# Minibinder variants against a putative Vibrionaceae acetyltransferase

Target sequence: MTEFEKMQQGMPYSPADPELTQFRYASRRLCQQFNSIDPADVDAHEMVITKLFAIRGKGVVVEAPFTCSYGMNVNVGNNVAFGPNCTIIDSGHVEIGNNVLIGPGVGIYTITQSLLPLEVLDGELEISLPIIIGNNVVIGGNSVIKAGVSIGEGVVIEAGSVVEGDIEPFSVVSGNPAAVVRRLR

Starting minibinder, 93 residues: MTLEEAIERVRARFRSVIRQILADGEPPAFISEIKDGEIIRRPPRDEDELIEFFVKIIARKLLGRGLSPEEKEEVKQALKQVLEEEKRKHAAQ

Here is the predicted structure of the unmutated complex.
Amino acid sequence: MTEFEKMQQGMPYSPADPELTQFRYASRRLCQQFNSIDPADVDAHEMVITKLFAIRGKGVVVEAPFTCSYGMNVNVGNNVAFGPNCTIIDSGHVEIGNNVLIGPGVGIYTITQSLLPLEVLDGELEISLPIIIGNNVVIGGNSVIKAGVSIGEGVVIEAGSVVEGDIEPFSVVSGNPAAVVRRLR
Amino acid sequence: MTLEEAIERVRARFRSVIRQILADGEPPAFISEIKDGEIIRRPPRDEDELIEFFVKIIARKLLGRGLSPEEKEEVKQALKQVLEEEKRKHAAQ
Repeated sequence: MTEFEKMQQGMPYSPADPELTQFRYASRRLCQQFNSIDPADVDAHEMVITKLFAIRGKGVVVEAPFTCSYGMNVNVGNNVAFGPNCTIIDSGHVEIGNNVLIGPGVGIYTITQSLLPLEVLDGELEISLPIIIGNNVVIGGNSVIKAGVSIGEGVVIEAGSVVEGDIEPFSVVSGNPAAVVRRLR
Repeated sequence: MTLEEAIERVRARFRSVIRQILADGEPPAFISEIKDGEIIRRPPRDEDELIEFFVKIIARKLLGRGLSPEEKEEVKQALKQVLEEEKRKHAAQ
């Protein structure tokens, strides 16, 4: 079983693997290209994002600077906007629905430290868990979405929140750790 | 996540992708692979490859496990139904 296969299946894997490193360098090169394009050249930005993400719907706008680790594990629906300085660590799958607004400086991190026995950890292994963001979600700036989180439809995450657990639809959450502060229905 | 839940999430995404292909002639999907030591990013070649791509999303990325032959066939049939439904709707327009 390759490290690529381990990563995609949520098994402990070595990020130092040469094949994984090649995938990350390919993504980094596209991100460097994206981040050096003239801000007014909308078509050039769209061309790079189209190649970077595995699936990208219509009306997807990403403001530079932007970084992702692989790109190939990111699926984005229709009418999705990312403010500047967003980071996606997509060792695990990132699924983003339709009509999603992601504020500046948001981090979406599918990796976590393994809780496996120490003889397995050796300090060099990672585990990736998917992150799923539903439709009609707003993520306030400088928020962090941690590995394995599912965010329901119609959720509002207030700025500066750290989301560690699943969020039921039509909730407003805030804080570190984020907790429900209001229901929208 | 159960297999049923993973299928439901993928069904909606697959439907959107098929609608875009039928409307625009271009798939909004890029498959990443290593060929001759280089990273290649390309669209799926055909509908079967697109379906297999989504089967891999369910197995590898949503469930974190392999699928039995029966589970894989269940997923493929679900996606083929969506494909047939969207083709019928498009032809009726």

The site on this putative acetyltransferase included a helical face bearing Q22, F23, A26 and L30, the stretch from T50 to K58, and a loop from Y70 to N73. Strand residues N75, E95 and I132, helical Q8 and Q9, and loop residues H93 and S128 to P130 also belonged to it.

All structures were computed, and the effect of each replacement was judged from the predicted interface rather than measured. Each variant was compared with its parent, the best design up to that point.

## 1. K61->H

K61->H, in the binder's second helix, was predicted to destabilize the complex. Histidine is shorter than lysine and mostly uncharged, but neither the starting design nor this variant could be placed reliably on the target, so no contact explained the result. K61 was kept.

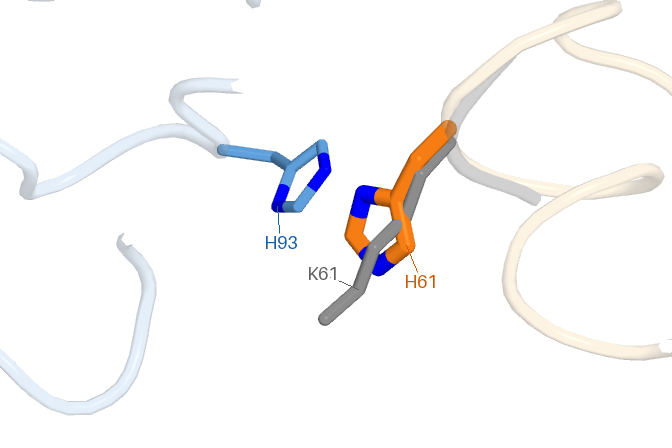
K61->H near target H93, with the parent laid onto the variant's pose, the old side chain in gray, the new one in orange and the target in blue. These views use one predicted model apiece and draw its polar contacts as dashes; some don't hold up in repeat predictions, and the text doesn't count them.

## 2. R13->M

With R13->M in the binder's first helix, predicted affinity decreased. Methionine kept a long, flexible side chain but gave up arginine's charge and hydrogen-bond donors. That loss may have mattered, although the binding geometry was uncertain both before and after. The replacement was dropped.

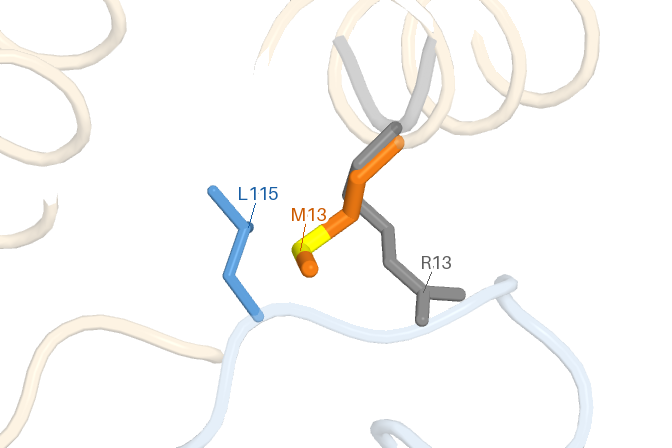
R13->M and target L115, with the parent superimposed on the variant's pose.

## 3. S32->M

The replacement S32->M, in the binder's first strand, was computed to be unfavorable. A small hydroxyl-bearing residue became a larger nonpolar one. Without a dependable pose for either design, added bulk could not be told apart from lost polarity as the cause, and serine stayed.

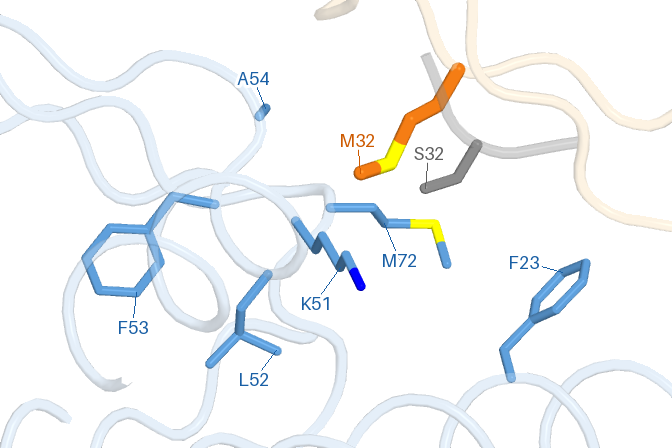
S32->M with target F23, M72 and the stretch from K51 to A54.

## 4. R13->E

R13->E reversed a charge on the binder's first helix, and the modelled interface deteriorated. The binder's placement remained unresolved. Since both a neutral and an acidic replacement had fared worse, the position plausibly benefited from arginine's positive charge or reach. The parent retained R13.

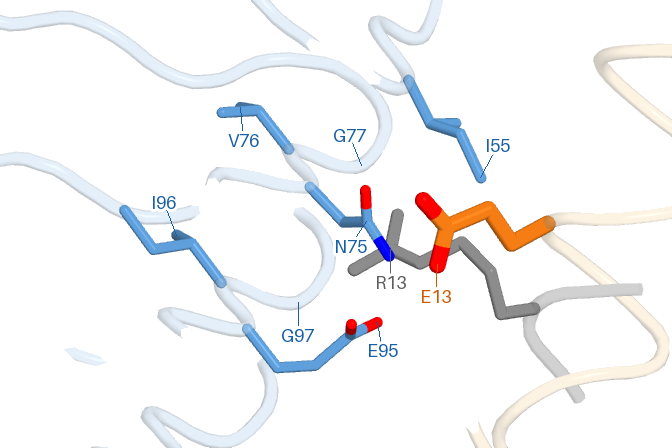
R13->E among target residues including I55, N75, E95 and I96.

## 5. D24->A

Predicted affinity decreased with D24->A, further along the binder's first helix. Alanine generally suits a helix, so removal of the carboxylate seemed a likelier cause than a disturbed fold. Neither model was certain enough to show a partner for that group, and the replacement was not kept.

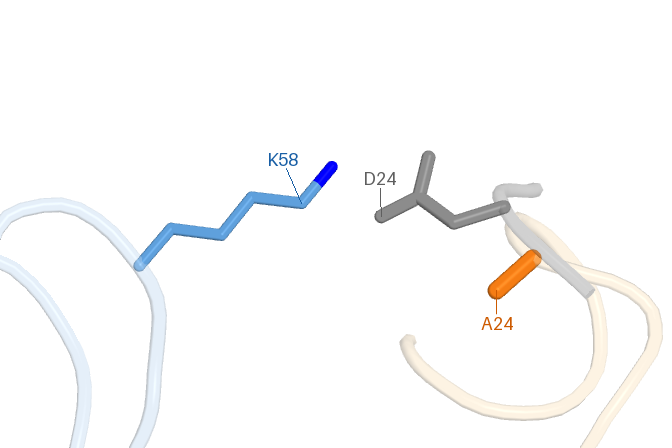
D24->A shown with target K58.

## 6. I39->F

In the binder's second strand, I39->F was predicted to destabilize the complex. Both residues are hydrophobic, but the change exchanged a compact, branched side chain for a broad aromatic ring. No trustworthy contacts were available to show whether size was responsible. The starting design remained the parent.

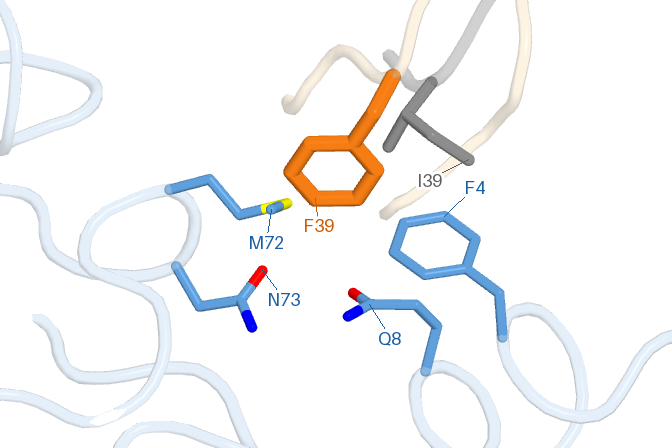
I39->F with target F4, Q8, M72 and N73, the parent overlaid on the variant's pose.

## 7. K61->R

K61->R, in the binder's second helix, left predicted affinity essentially unchanged. The parent had no settled position on the target, whereas in the variant the arginine rested against target H93. Retaining a long, positively charged side chain may explain why arginine was tolerated better than histidine. It brought no clear advantage, however, so lysine was retained.

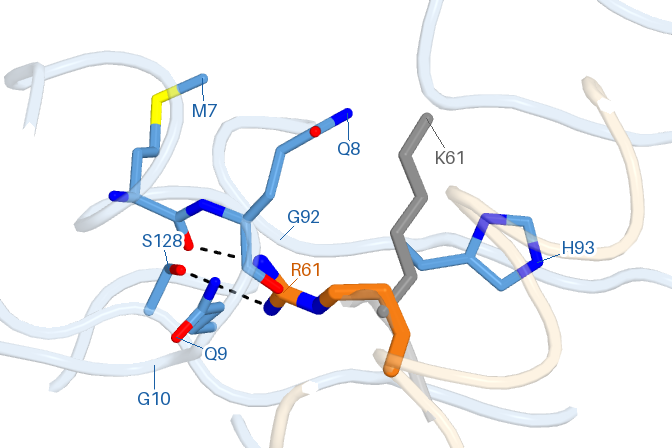
K61->R with target residues including Q8, Q9, H93 and S128.

## 8. A29->W

The modelled interface deteriorated with A29->W, in the loop leading into the binder's first strand. Tryptophan needs far more room than alanine and might have crowded this loop, but both poses were too uncertain to confirm that. The variant was set aside.

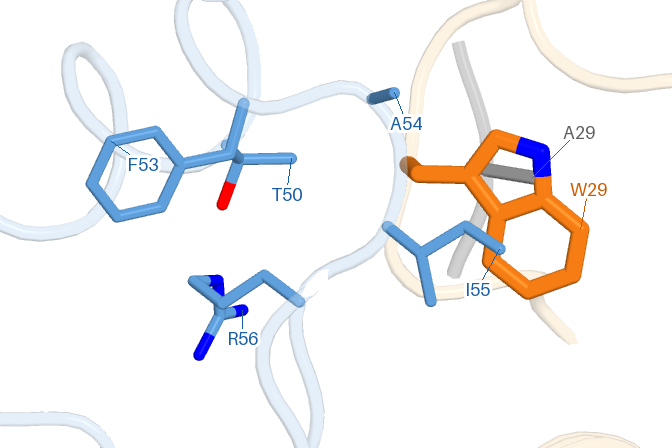
A29->W alongside target T50, F53, A54, I55 and R56.

## 9. E33->L

E33->L, in the binder's first strand, was computed to be unfavorable. It exchanged a negative charge for hydrophobic surface. The binder still lacked a well-defined placement, leaving the result without a structural explanation, and E33 was kept.

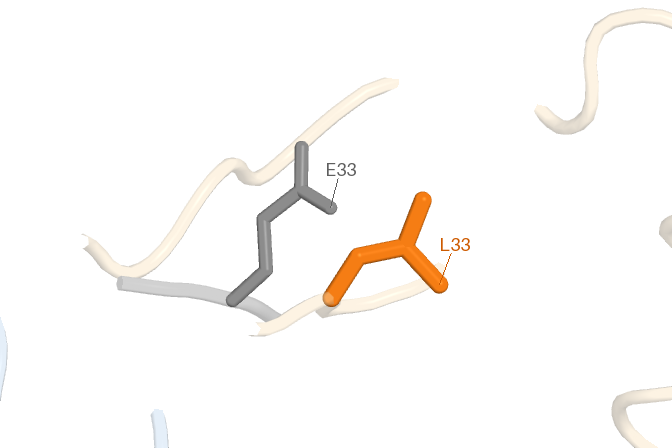
E33->L with the parent laid onto the variant's pose and no target residue near enough to draw.

## 10. G64->Q

G64->Q, in the loop after the binder's second helix, was predicted to stabilize the complex. Unlike its parent, the variant adopted a defined pose. The glutamine hydrogen-bonded to the backbone of target Q8 and S128 and lay against target Q9 and P130.

Glycine has no side chain to offer, while glutamine carries an amide that can reach exposed backbone groups. Bridging separate segments of the target in this way probably helped locate the binder. This variant became the parent.

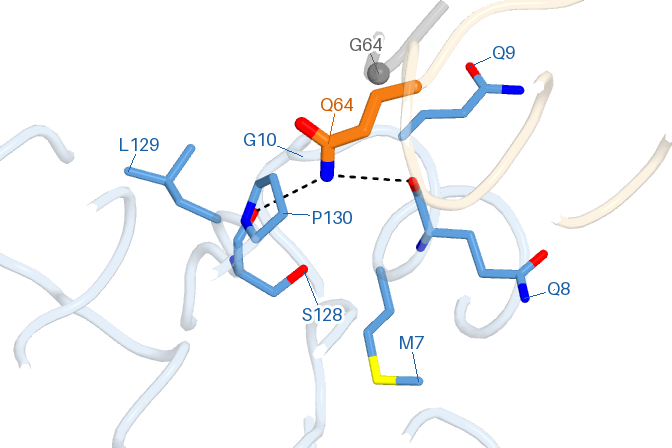
G64->Q with the target segments M7 to G10 and S128 to P130.

## 11. R41->V

Predicted affinity decreased sharply with R41->V, in the binder's second strand. In the parent, R41 leaned on target L30 and donated hydrogen bonds to the backbone of target L52 and Y70. With valine, the binder could no longer be placed reliably. Valine suits strands but has neither the length nor the polar tip for those bonds, which suggested that the arginine served as an anchor. The replacement was rejected.

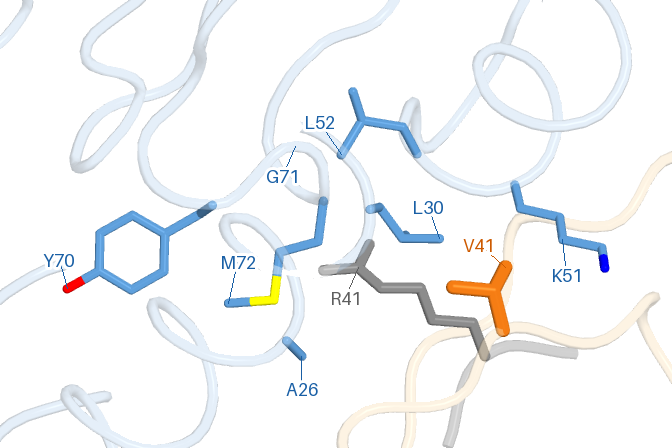
R41->V laid onto the parent's pose, with target residues including L30, L52 and Y70.

## 12. R41->P and F53->D

Together, R41->P in the binder's second strand and F53->D in its second helix were predicted to destabilize the complex severely. In the parent, R41 had engaged target L30 and the backbone of L52 and Y70, while binder F53 had covered target I55. The variant had no dependable pose.

Proline cannot reproduce arginine's hydrogen bonds and tends to disrupt strands, and aspartate put a charge where a nonpolar contact had been. Either could have done harm, and their shares were not separable, although variant 11 showed that replacing R41 alone could be very costly. Neither was carried forward.

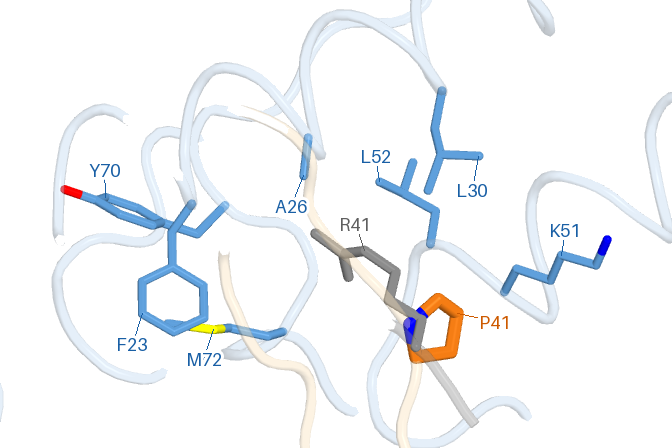
R41->P superimposed on the parent's pose, with target residues including F23, L30, L52 and Y70.

## 13. R9->I

With R9->I in the binder's first helix, the modelled interface improved greatly. Arginine had touched target I132, while isoleucine fitted against both I132 and E95. Elsewhere, binder M1 gained contact with target I132, and binder Q64 lost its hydrogen bond to the backbone of target Q8.

The arginine had shown no salt bridge to the target despite the nearby E95, so a compact hydrophobic side chain was probably a better match for the surface around I132. The variant, carrying I9 and Q64, became the parent.

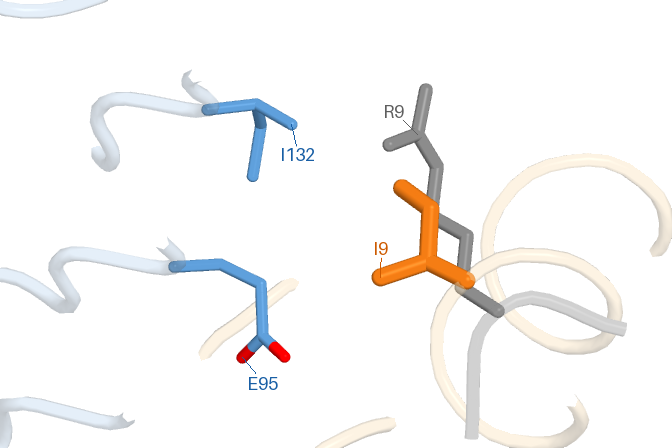
R9->I beside target E95 and I132.

## 14. E38->N and I39->F

The paired replacements E38->N and I39->F, in the binder's second strand, were computed to be strongly unfavorable. E38 had only grazed target Q22, and asparagine made no consistent contact. I39 had sat against target Q22, F23 and A26, of which phenylalanine kept F23 and A26.

Further away, binder D24 lost its salt bridge with target K58, and binder Q20 lost contact with target G57 and K58. New hydrogen bonds from binder R41 to the backbone of target K51 and F53, and contact between binder R60 and target Q9, did not compensate. The larger ring may have shifted the binder, in keeping with the poor result of variant 6, but a contribution from N38 could not be excluded. Both replacements were discarded.

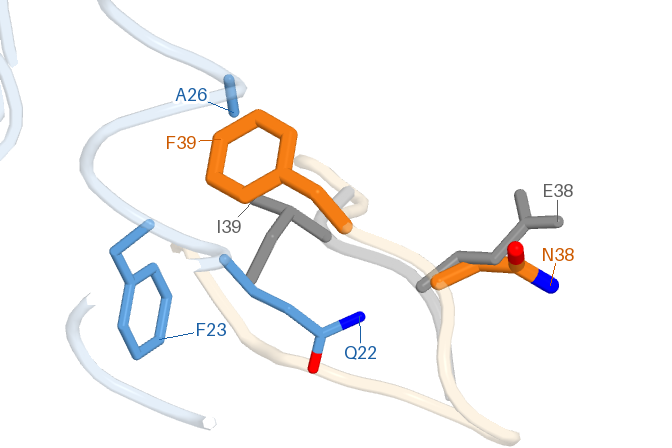
E38->N and I39->F with target Q22, F23 and A26.

## 15. I39->V and R60->P

When I39->V in the binder's second strand was combined with R60->P in its second helix, predicted affinity increased substantially. Both positions kept their partners: valine still met target Q22, F23 and A26, and proline, like arginine, touched target Q8.

The contact changes lay elsewhere. Binder R13, S32 and I34 gained packing against target N75, F23 and Q22, respectively. Binder F53 left target I55, and binder K61 lost a hydrogen bond to the backbone of target M72. The smaller valine may have let the strand settle closer to the target helix, or proline may have reshaped the end of the binder's helix. Neither replacement was tested alone, so the gain belonged to the pair, and both were kept.

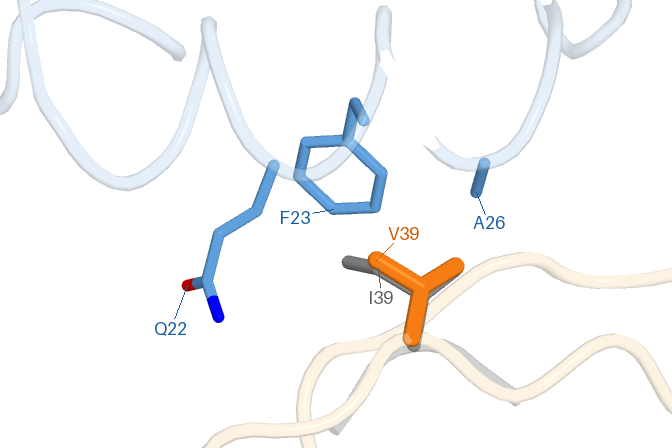
I39->V with target Q22, F23 and A26.

## The best design and what the target favored

Variant 15 ranked highest, with a confidently modelled interface and a predicted affinity far above that of the starting design. It carried R9->I, I39->V, R60->P and G64->Q.

Final sequence: MTLEEAIEIVRARFRSVIRQILADGEPPAFISEIKDGEVIRRPPRDEDELIEFFVKIIAPKLLQRGLSPEEKEEVKQALKQVLEEEKRKHAAQ

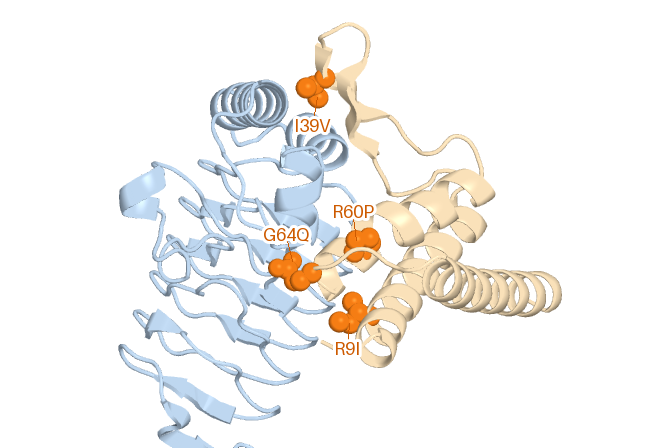
The whole final complex, with the target in pale blue, the binder in pale orange and the side chains that differ from the start as orange spheres.

On the binder's first helix, the predictions favored a compact hydrophobic residue at position 9, together with charges that had partners. In the final model, binder R13 formed a salt bridge with target E95 and a hydrogen bond to the I96 backbone, and binder D24 paired with target K58. These contacts offered a likely reason why replacing either residue had been unfavorable. Binder V17, joined by F54 from the second helix, gave target I55 nonpolar cover.

On the binder's strands, the models preferred modest side chains against the target helix around F23, with serine at 32 and valine at 39 alongside I34. Position 41 called for arginine, which could reach the backbone of target L52 and Y70. Near target Q8 and H93, the predictions favored lysine or arginine at binder position 61 and accepted proline at 60, at least together with V39. Glutamine was preferred to glycine at binder position 64, where it ended up against target L129 and P130.

The changes to avoid, as computed, were replacing binder R41 with a short nonpolar residue, removing the charges at 13, 24, 33 or 61, and adding bulk at 29, 32 or 39.